Biochemist: What surface does this minibinder cover on its target, a bacterial DUF4286 family protein?

The target sequence is: MYYIIYKDKLREGKSMEDFKNWLREYMPIQKEWGAKDFDVYKPLYGESNVFYVKYTVESLDKWKKGLESEMGRRLIEAINRLIDVAHVEVEVMEKIDMSGIELDQGI

The 63-residue starting binder is: MTEEERKLLDKYAWLYIVVSTALAIIKFELSKANISPDEAVARLERTKRRIRAILEKLFALEQ

The two are predicted to dock like this:
């Protein structure tokens, strides 16, 4: 599994509810691109309009090809009404194996 | 904003996300293989910045 994390900024006058409605509309197609899960985070400090979307995907290639498709174009055109796309940042991550390190290791 | 400007805004927004995602994937794959970034990655970074600059100008026209 891979994590693709988008840092988004809501446009003036837009809300997390607007983003939730967009996600409800486009999540079915993102599932066809191999999205297995998503999480949305809002920082407690800093810019109030910033949020992060983490997609858990089975294939980076399927996700990329999905974004390149006609439905990917429609998905992005729709979110461009809600977020400042010019300032989106993208990270790709995998989970590092931390086995053998426990929170209660004799502390 | 004109209809043509709207279409360009949408097109460059799409290109920006596609290029930004592809670049993040390439950087991840190079890092995972312990391969240093190269001129190709640097050229993609410059392309991403140029697309962003165009998008910012079109966004300002949208008001």
């Amino acid at each position: 599994m891979y994590y693709i994390i988008y840092k988004d900024k809501l446009r003036e006058g837009k809300s997390m509810e607007d983003f939730k409605n967009w996600l409800r509309e486009y999540m079915p197609i993102q599932k066809e691109w191999g999205a297995k899960d998503f999480d949305v985070y809002k920082p407690l400090y800093g810019e109030s309009n910033v949020f992060y979307v983490k997609y858990t995907v089975e294939s980076l290639d399927k996700w990329k090809k999905g974004l390149e498709s006609e439905m990917g174009r429609r998905l992005i055109e729709a979110i461009n009404r809600l977020i400042d796309v010019a300032h989106v940042e993208v990270e790709v991550m995998e989970k590092i194996d931390m086995s053998g390190i426990e929170l209660d290791q004799g502390i | 904003m004109t209809e043509e400007e709207r279409k360009l805004l949408d097109k460059y927004a799409w290109l920006y996300i596609v290029v930004s995602t592809a670049l993040a994937i390439i950087k991840f794959e190079l890092s995972k293989a312990n391969i240093s970034p190269d001129e190709a990655v640097a050229r993609l970074e410059r392309t991403k910045r140029r697309i962003r600059a165009i998008l910012e100008k079109l966004f300002a026209l949208e008001q």

Structural biologist: It covers a largely hydrophobic patch of helices and strands, including target Leu60, Leu67, Ile76, Val90 and Val92, and the loop around Val85, with charged residues nearby. The binder's first helix makes most of the contacts, while its second lies by that loop. All structures here are predicted, and the verdicts on binding are computed from their interfaces, not measured.

Biochemist: What happens on swapping binder phenylalanine 28 to leucine?

Structural biologist: Phe28, in the first helix, nestles among target Tyr2, Leu60, Val92, Met93 and Glu94. The mutant ranks about level, so the starting design remains the current lead. Leucine keeps only Tyr2 and Val92, though new contacts elsewhere, such as binder Ala24 with target Val92, may compensate.

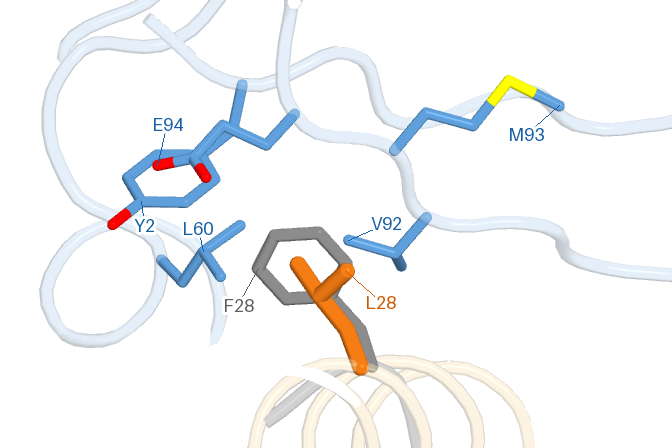
Phenylalanine 28 to leucine, with the old side chain gray, the new one orange, and target Tyr2, Leu60, Val92, Met93 and Glu94 blue. These views use one predicted model apiece and draw its polar contacts as dashes; the description keeps to bonds found in a majority of the models.

Biochemist: And binder tyrosine 16 to methionine?

Structural biologist: This first-helix tyrosine rests against target Val85, Ala86 and Val88, hydrogen bonding to the Val88 backbone. The swap is a predicted loss. Methionine touches only Ala86, probably because it has neither a broad ring to cover the loop nor a hydroxyl to anchor it.

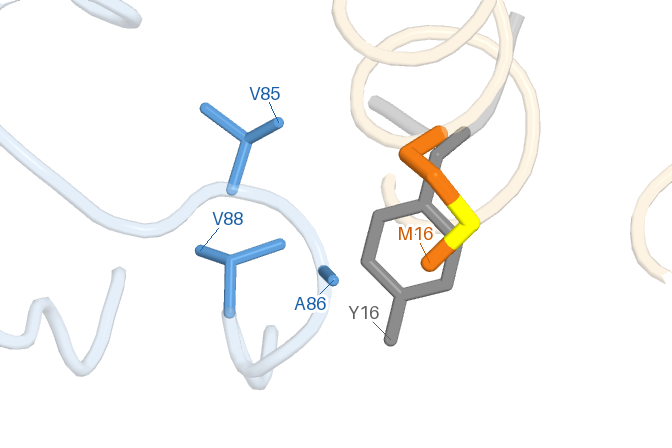
Tyrosine 16 to methionine, beside target Val85, Ala86 and Val88.

Biochemist: What about binder phenylalanine 28 to tryptophan?

Structural biologist: That replaces the ring lying between target Tyr2, Leu60 and the stretch from Val92 to Glu94. The mutant ranks lower. Tryptophan keeps those partners except Met93, suggesting that the larger ring fits less neatly.

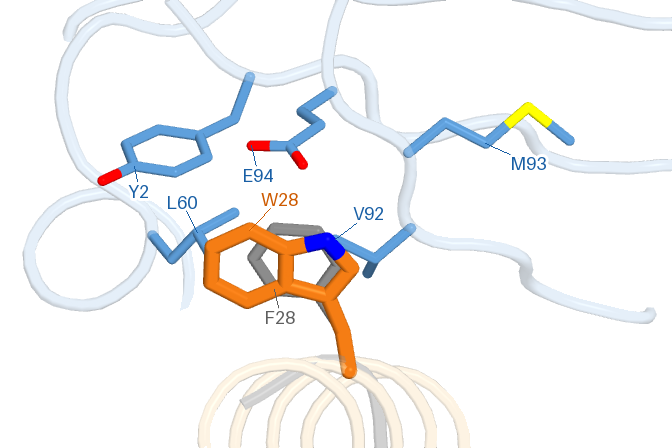
Phenylalanine 28 to tryptophan, among target Tyr2, Leu60, Val92, Met93 and Glu94.

Biochemist: How does binder alanine 13 to valine fare?

Structural biologist: Ala13, in the first helix, sits against target Asn80 and Val85. Valine is expected to reduce affinity. Both contacts persist, but binder Asp10 loses its salt bridge to target Arg81, and binder Leu55 leaves target Val85. The branched side chain may nudge the surfaces apart.

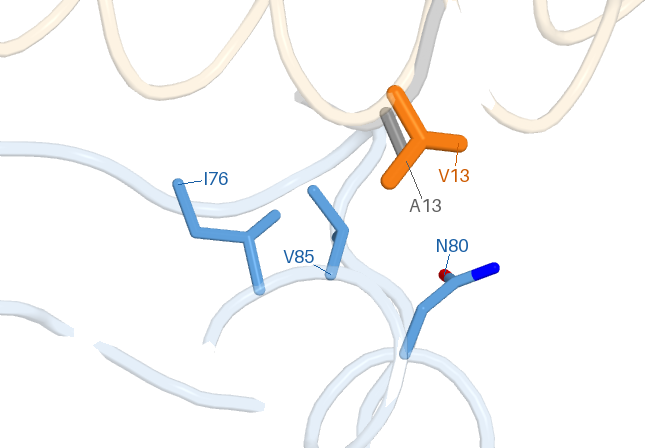
Alanine 13 to valine, near target Ile76, Asn80 and Val85.

Biochemist: And binder alanine 24 to leucine?

Structural biologist: Ala24, further along that helix, touches target Val90. The swap is predicted to be harmful. Leucine also reaches target Glu91 and Val92, but binder Phe28 loses target Val92 and Met93, so the added bulk seems to crowd a neighbor.

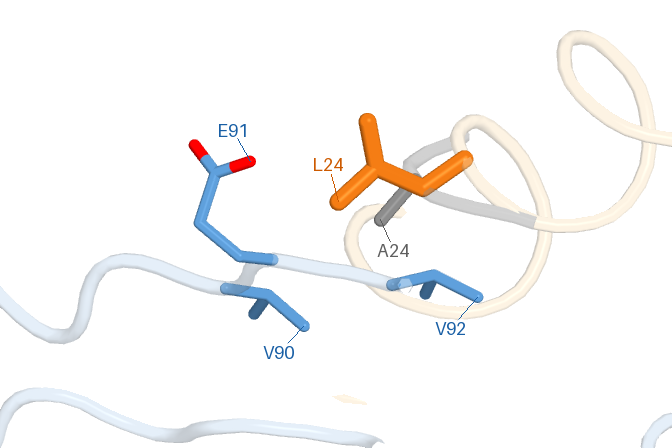
Alanine 24 to leucine, alongside target Val90, Glu91 and Val92.

Biochemist: What does binder alanine 13 to serine do?

Structural biologist: It adds a hydroxyl to the methyl facing target Asn80 and Val85. This mutant ranks lower. Serine retains both partners, while binder Asp10 shifts from target Glu77 toward Asn80 and Arg11. Taken with valine, this suggests a site suited to something both small and nonpolar.

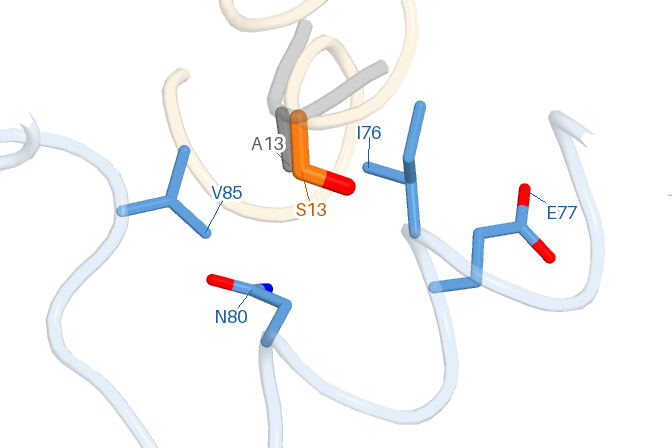
Alanine 13 to serine, with target Ile76, Glu77, Asn80 and Val85.

Biochemist: And binder tryptophan 14 to leucine?

Structural biologist: Trp14, in the first helix, lies against target Glu68, Arg73 and Ile76 and hydrogen bonds to the Leu67 backbone. The result is a predicted loss. Leucine holds only Arg73 and Ile76. It lacks the indole's breadth and its NH donor, and either could matter.

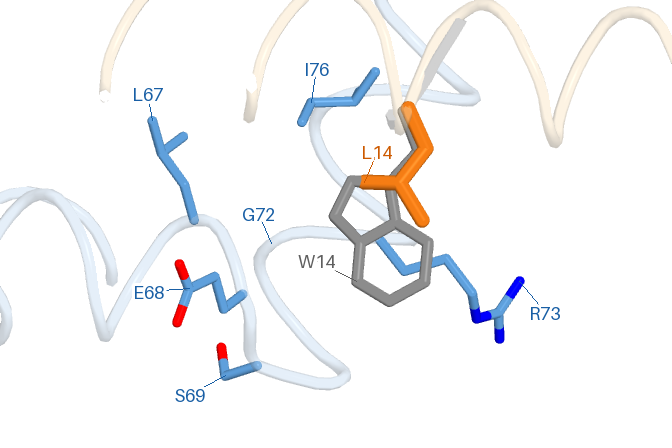
Tryptophan 14 to leucine, amid target residues including Leu67, Glu68, Arg73 and Ile76.

Biochemist: What about binder glutamate 3 to proline?

Structural biologist: Glu3, near the amino terminus, has no lasting contact with the target. The mutant ranks higher and becomes the current lead. Proline has none either, but binder Asp10 gains a hydrogen bond to target Asn80, and binder Phe59 meets target Ala86. Proline often suits the start of a helix, so the effect may be indirect.

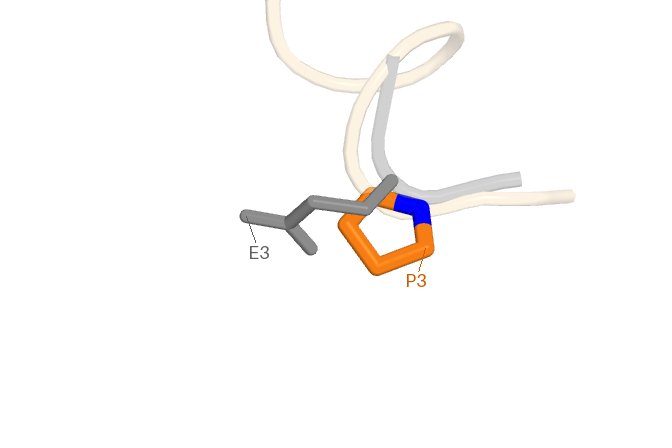
Glutamate 3 to proline, with no target residue near enough to show.

Biochemist: With Pro3 in place, how does binder phenylalanine 28 to tryptophan fare?

Structural biologist: Phe28 still touches target Tyr2, Leu60, Val92, Met93 and Glu94. Here the swap is a large predicted loss. Met93 again drops away, although binder Ala24 picks up target Glu91. An oversized ring remains plausible, but the contacts don't explain the steeper fall.

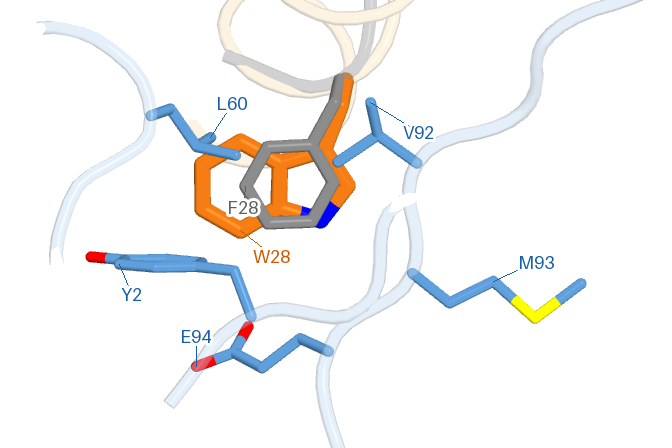
Phenylalanine 28 to tryptophan, surrounded by target Tyr2, Leu60, Val92, Met93 and Glu94.

Biochemist: And binder lysine 48 to arginine?

Structural biologist: Lys48, in the second helix, pairs with target Glu89 in the starting design but has no stable partner in the current lead. Arginine is expected to enhance affinity and is carried forward with Pro3. It forms a salt bridge with Glu89 and a hydrogen bond to the target Val88 backbone, probably because its broad guanidinium group can serve both at once.

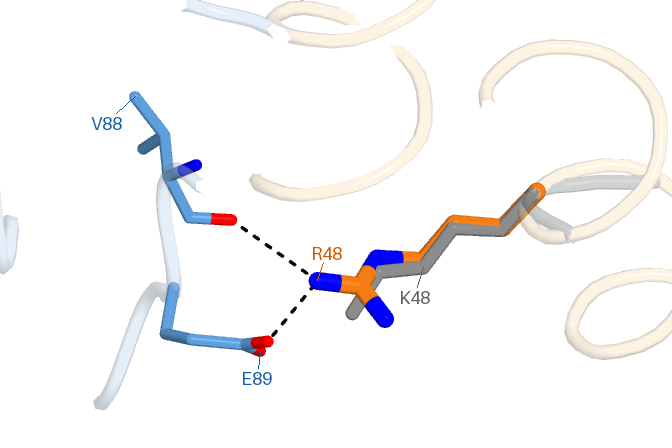
Lysine 48 to arginine, next to target Val88 and Glu89.

Biochemist: What comes of binder phenylalanine 59 to asparagine?

Structural biologist: Phe59, late in the second helix, leans on target Arg11 and Ala86. The mutant ranks lower. Asparagine hydrogen bonds to target Arg11 and Asp84, but binder Glu62 loses its salt bridge to Arg11. The new bonds compete with water and may not repay the lost packing.

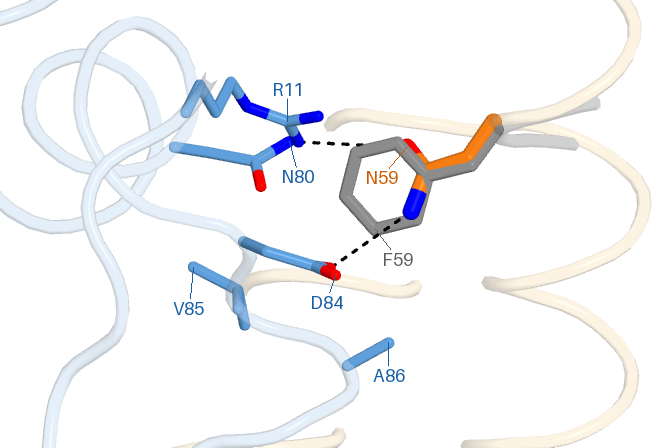
Phenylalanine 59 to asparagine, near target Arg11, Asn80, Asp84, Val85 and Ala86.

Biochemist: And binder isoleucine 35 to leucine?

Structural biologist: Ile35 sits in the loop between the helices, without a regular target partner. The swap is predicted to be harmless, but the current lead stays. Leucine finds no partner either, which may explain the tolerance, although binder Ala22 loses touch with target Lys64.

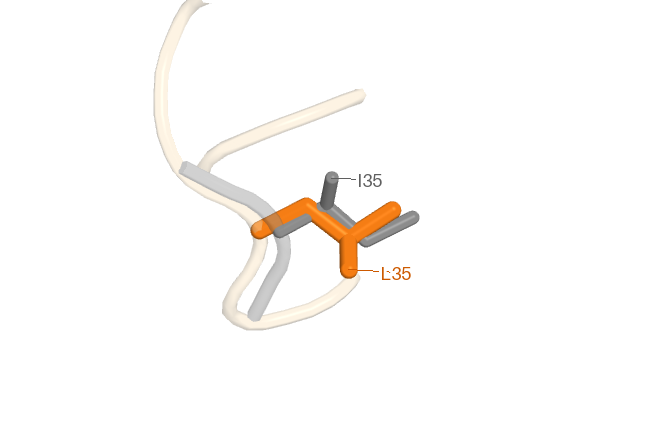
Isoleucine 35 to leucine, with no target residue close enough to draw.

Biochemist: How about binder leucine 55 to glutamine?

Structural biologist: Leu55, in the second helix, covers target Val85 and Ala86. The swap is expected to reduce affinity sharply. Glutamine trades that packing for a hydrogen bond to the Ala86 backbone, and despite new contacts elsewhere, binder Arg48 loses its links to the target. A polar amide probably suits this nonpolar spot poorly.

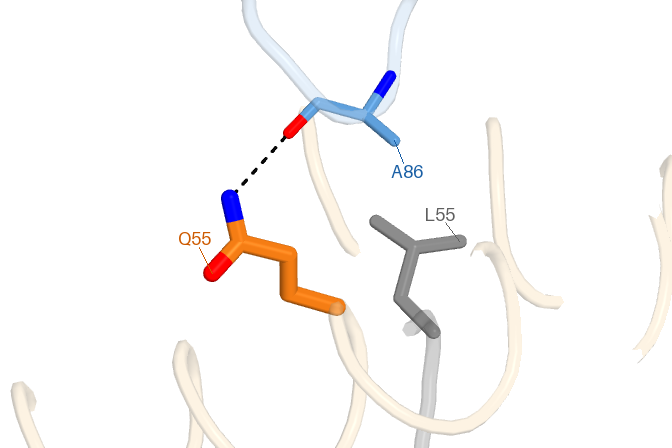
Leucine 55 to glutamine by target Ala86, with the old binder overlaid on the new pose.

Biochemist: And binder lysine 32 to histidine?

Structural biologist: Lys32, toward the end of the first helix, lies along target Glu94 and forms a salt bridge with it. The mutant ranks far lower. Histidine still touches Glu94 and hydrogen bonds to it, but is mostly uncharged at neutral pH, so the missing charge is the likely cause.

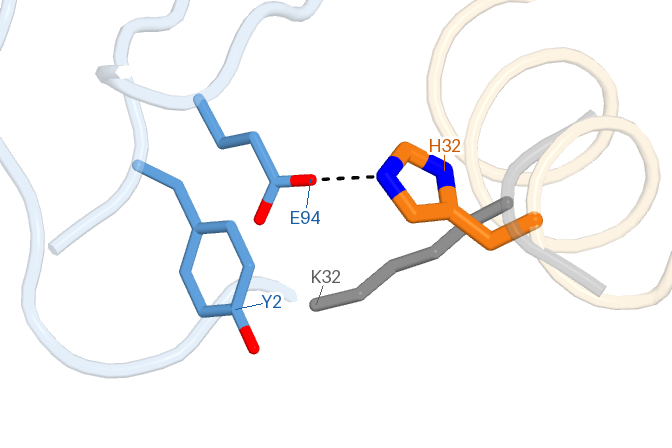
Lysine 32 to histidine, with target Tyr2 and Glu94.

Biochemist: What does binder leucine 9 to arginine do?

Structural biologist: Leu9, early in the first helix, only grazes target Asn80. The swap is predicted to be very harmful. Arginine likewise just brushes Asn80, but binder Asp10 loses its bonds to target Asn80 and Arg81. The added positive charge may disturb that polar network.

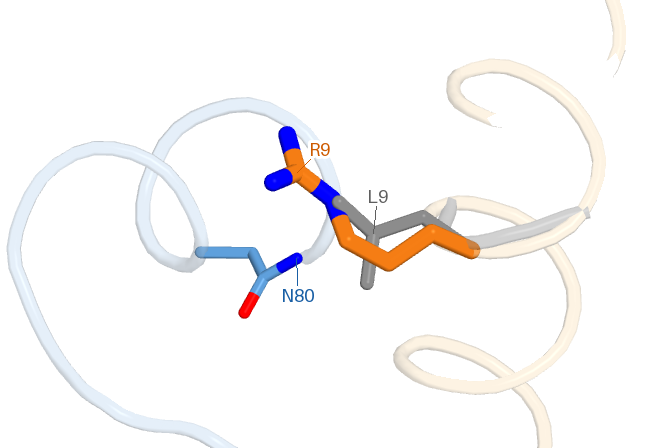
Leucine 9 to arginine, near target Asn80.

Biochemist: And binder arginine 52 to methionine?

Structural biologist: Arg52, in the second helix, touches target Ala86 and forms a salt bridge with Glu89. This is a large predicted loss. Methionine makes no persistent contact, and binder Arg48 also lets go of target Val88 and Glu89. Removing the charge appears to loosen this part of the helix from the target.

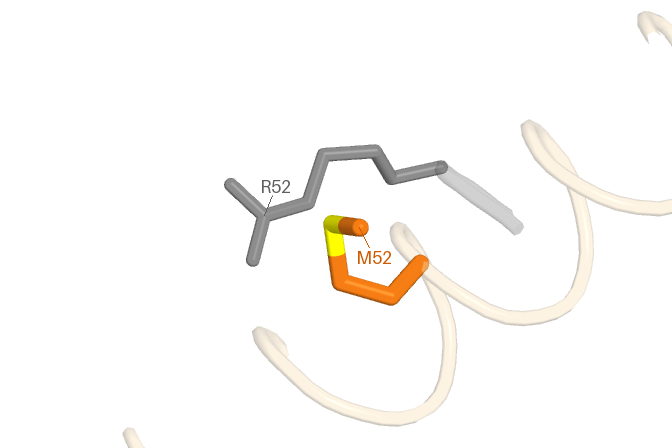
Arginine 52 to methionine, with the old binder overlaid on the new pose and no target residue within drawing range.

Biochemist: With Pro3 and Arg48 present, what about binder phenylalanine 28 to leucine?

Structural biologist: The ring still spans target Tyr2, Leu60, Val92, Met93 and Glu94. This time leucine ranks lower. It gives up Leu60 and Glu94, while binder Ala24 again gains target Val92. Leucine probably underfills the site, though the contacts don't reveal why the starting design tolerates it.

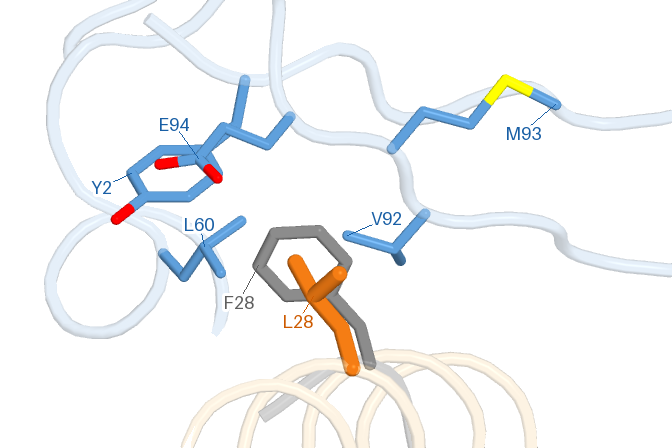
Phenylalanine 28 to leucine, facing target Tyr2, Leu60, Val92, Met93 and Glu94.

Biochemist: And binder arginine 48 to histidine?

Structural biologist: Arg48 links to target Glu89 and the Val88 backbone. Histidine is expected to reduce affinity greatly. It engages neither, and binder Arg52 loses target Ala86 and Glu89. Histidine lacks the reach and reliable charge of lysine or arginine, and the two arginines seem to support each other.

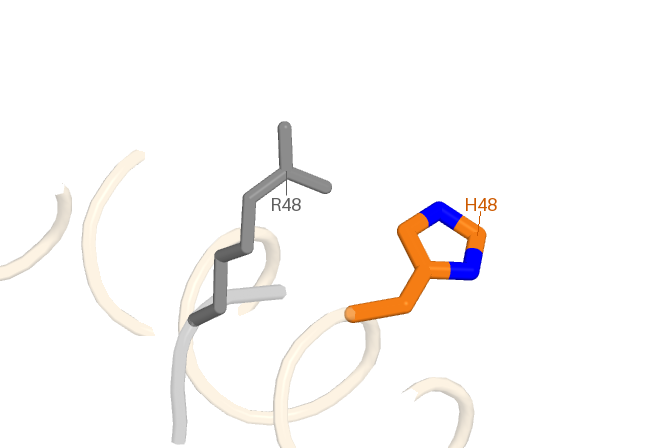
Arginine 48 to histidine, with the old binder superimposed on the new pose and no target residue near enough to show.

Biochemist: Which design is best overall?

Structural biologist: The one combining glutamate 3 to proline with lysine 48 to arginine. It ranks far higher than the start, and its interface is predicted with confidence.

Its sequence is: MTPEERKLLDKYAWLYIVVSTALAIIKFELSKANISPDEAVARLERTRRRIRAILEKLFALEQ

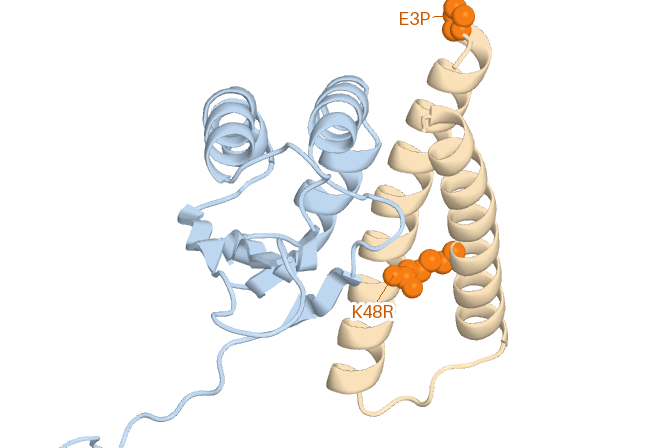
The final complex, with the target pale blue, the binder pale orange, and binder Pro3 and Arg48 as orange spheres.

Biochemist: So what does this target want from a binder?

Structural biologist: The predictions favor well-fitted aromatics on the binder's first helix: Trp14 and Tyr16, which combine packing with hydrogen bonds to the target backbone, and Phe28, where tryptophan does worse and leucine at best breaks even. They favor small alanines at binder positions 13 and 24, and nonpolar Leu55 and Phe59 over the target loop around Ala86.

Around that core, they favor long, positive side chains: binder Lys32 facing target Glu94, and binder Arg48 and Arg52 facing target Glu89. Binder Pro3 seems to help indirectly. They argue against removing those charges, putting arginine at binder position 9, enlarging either alanine, or trading hydrophobic packing for polar side chains, even when new hydrogen bonds appear.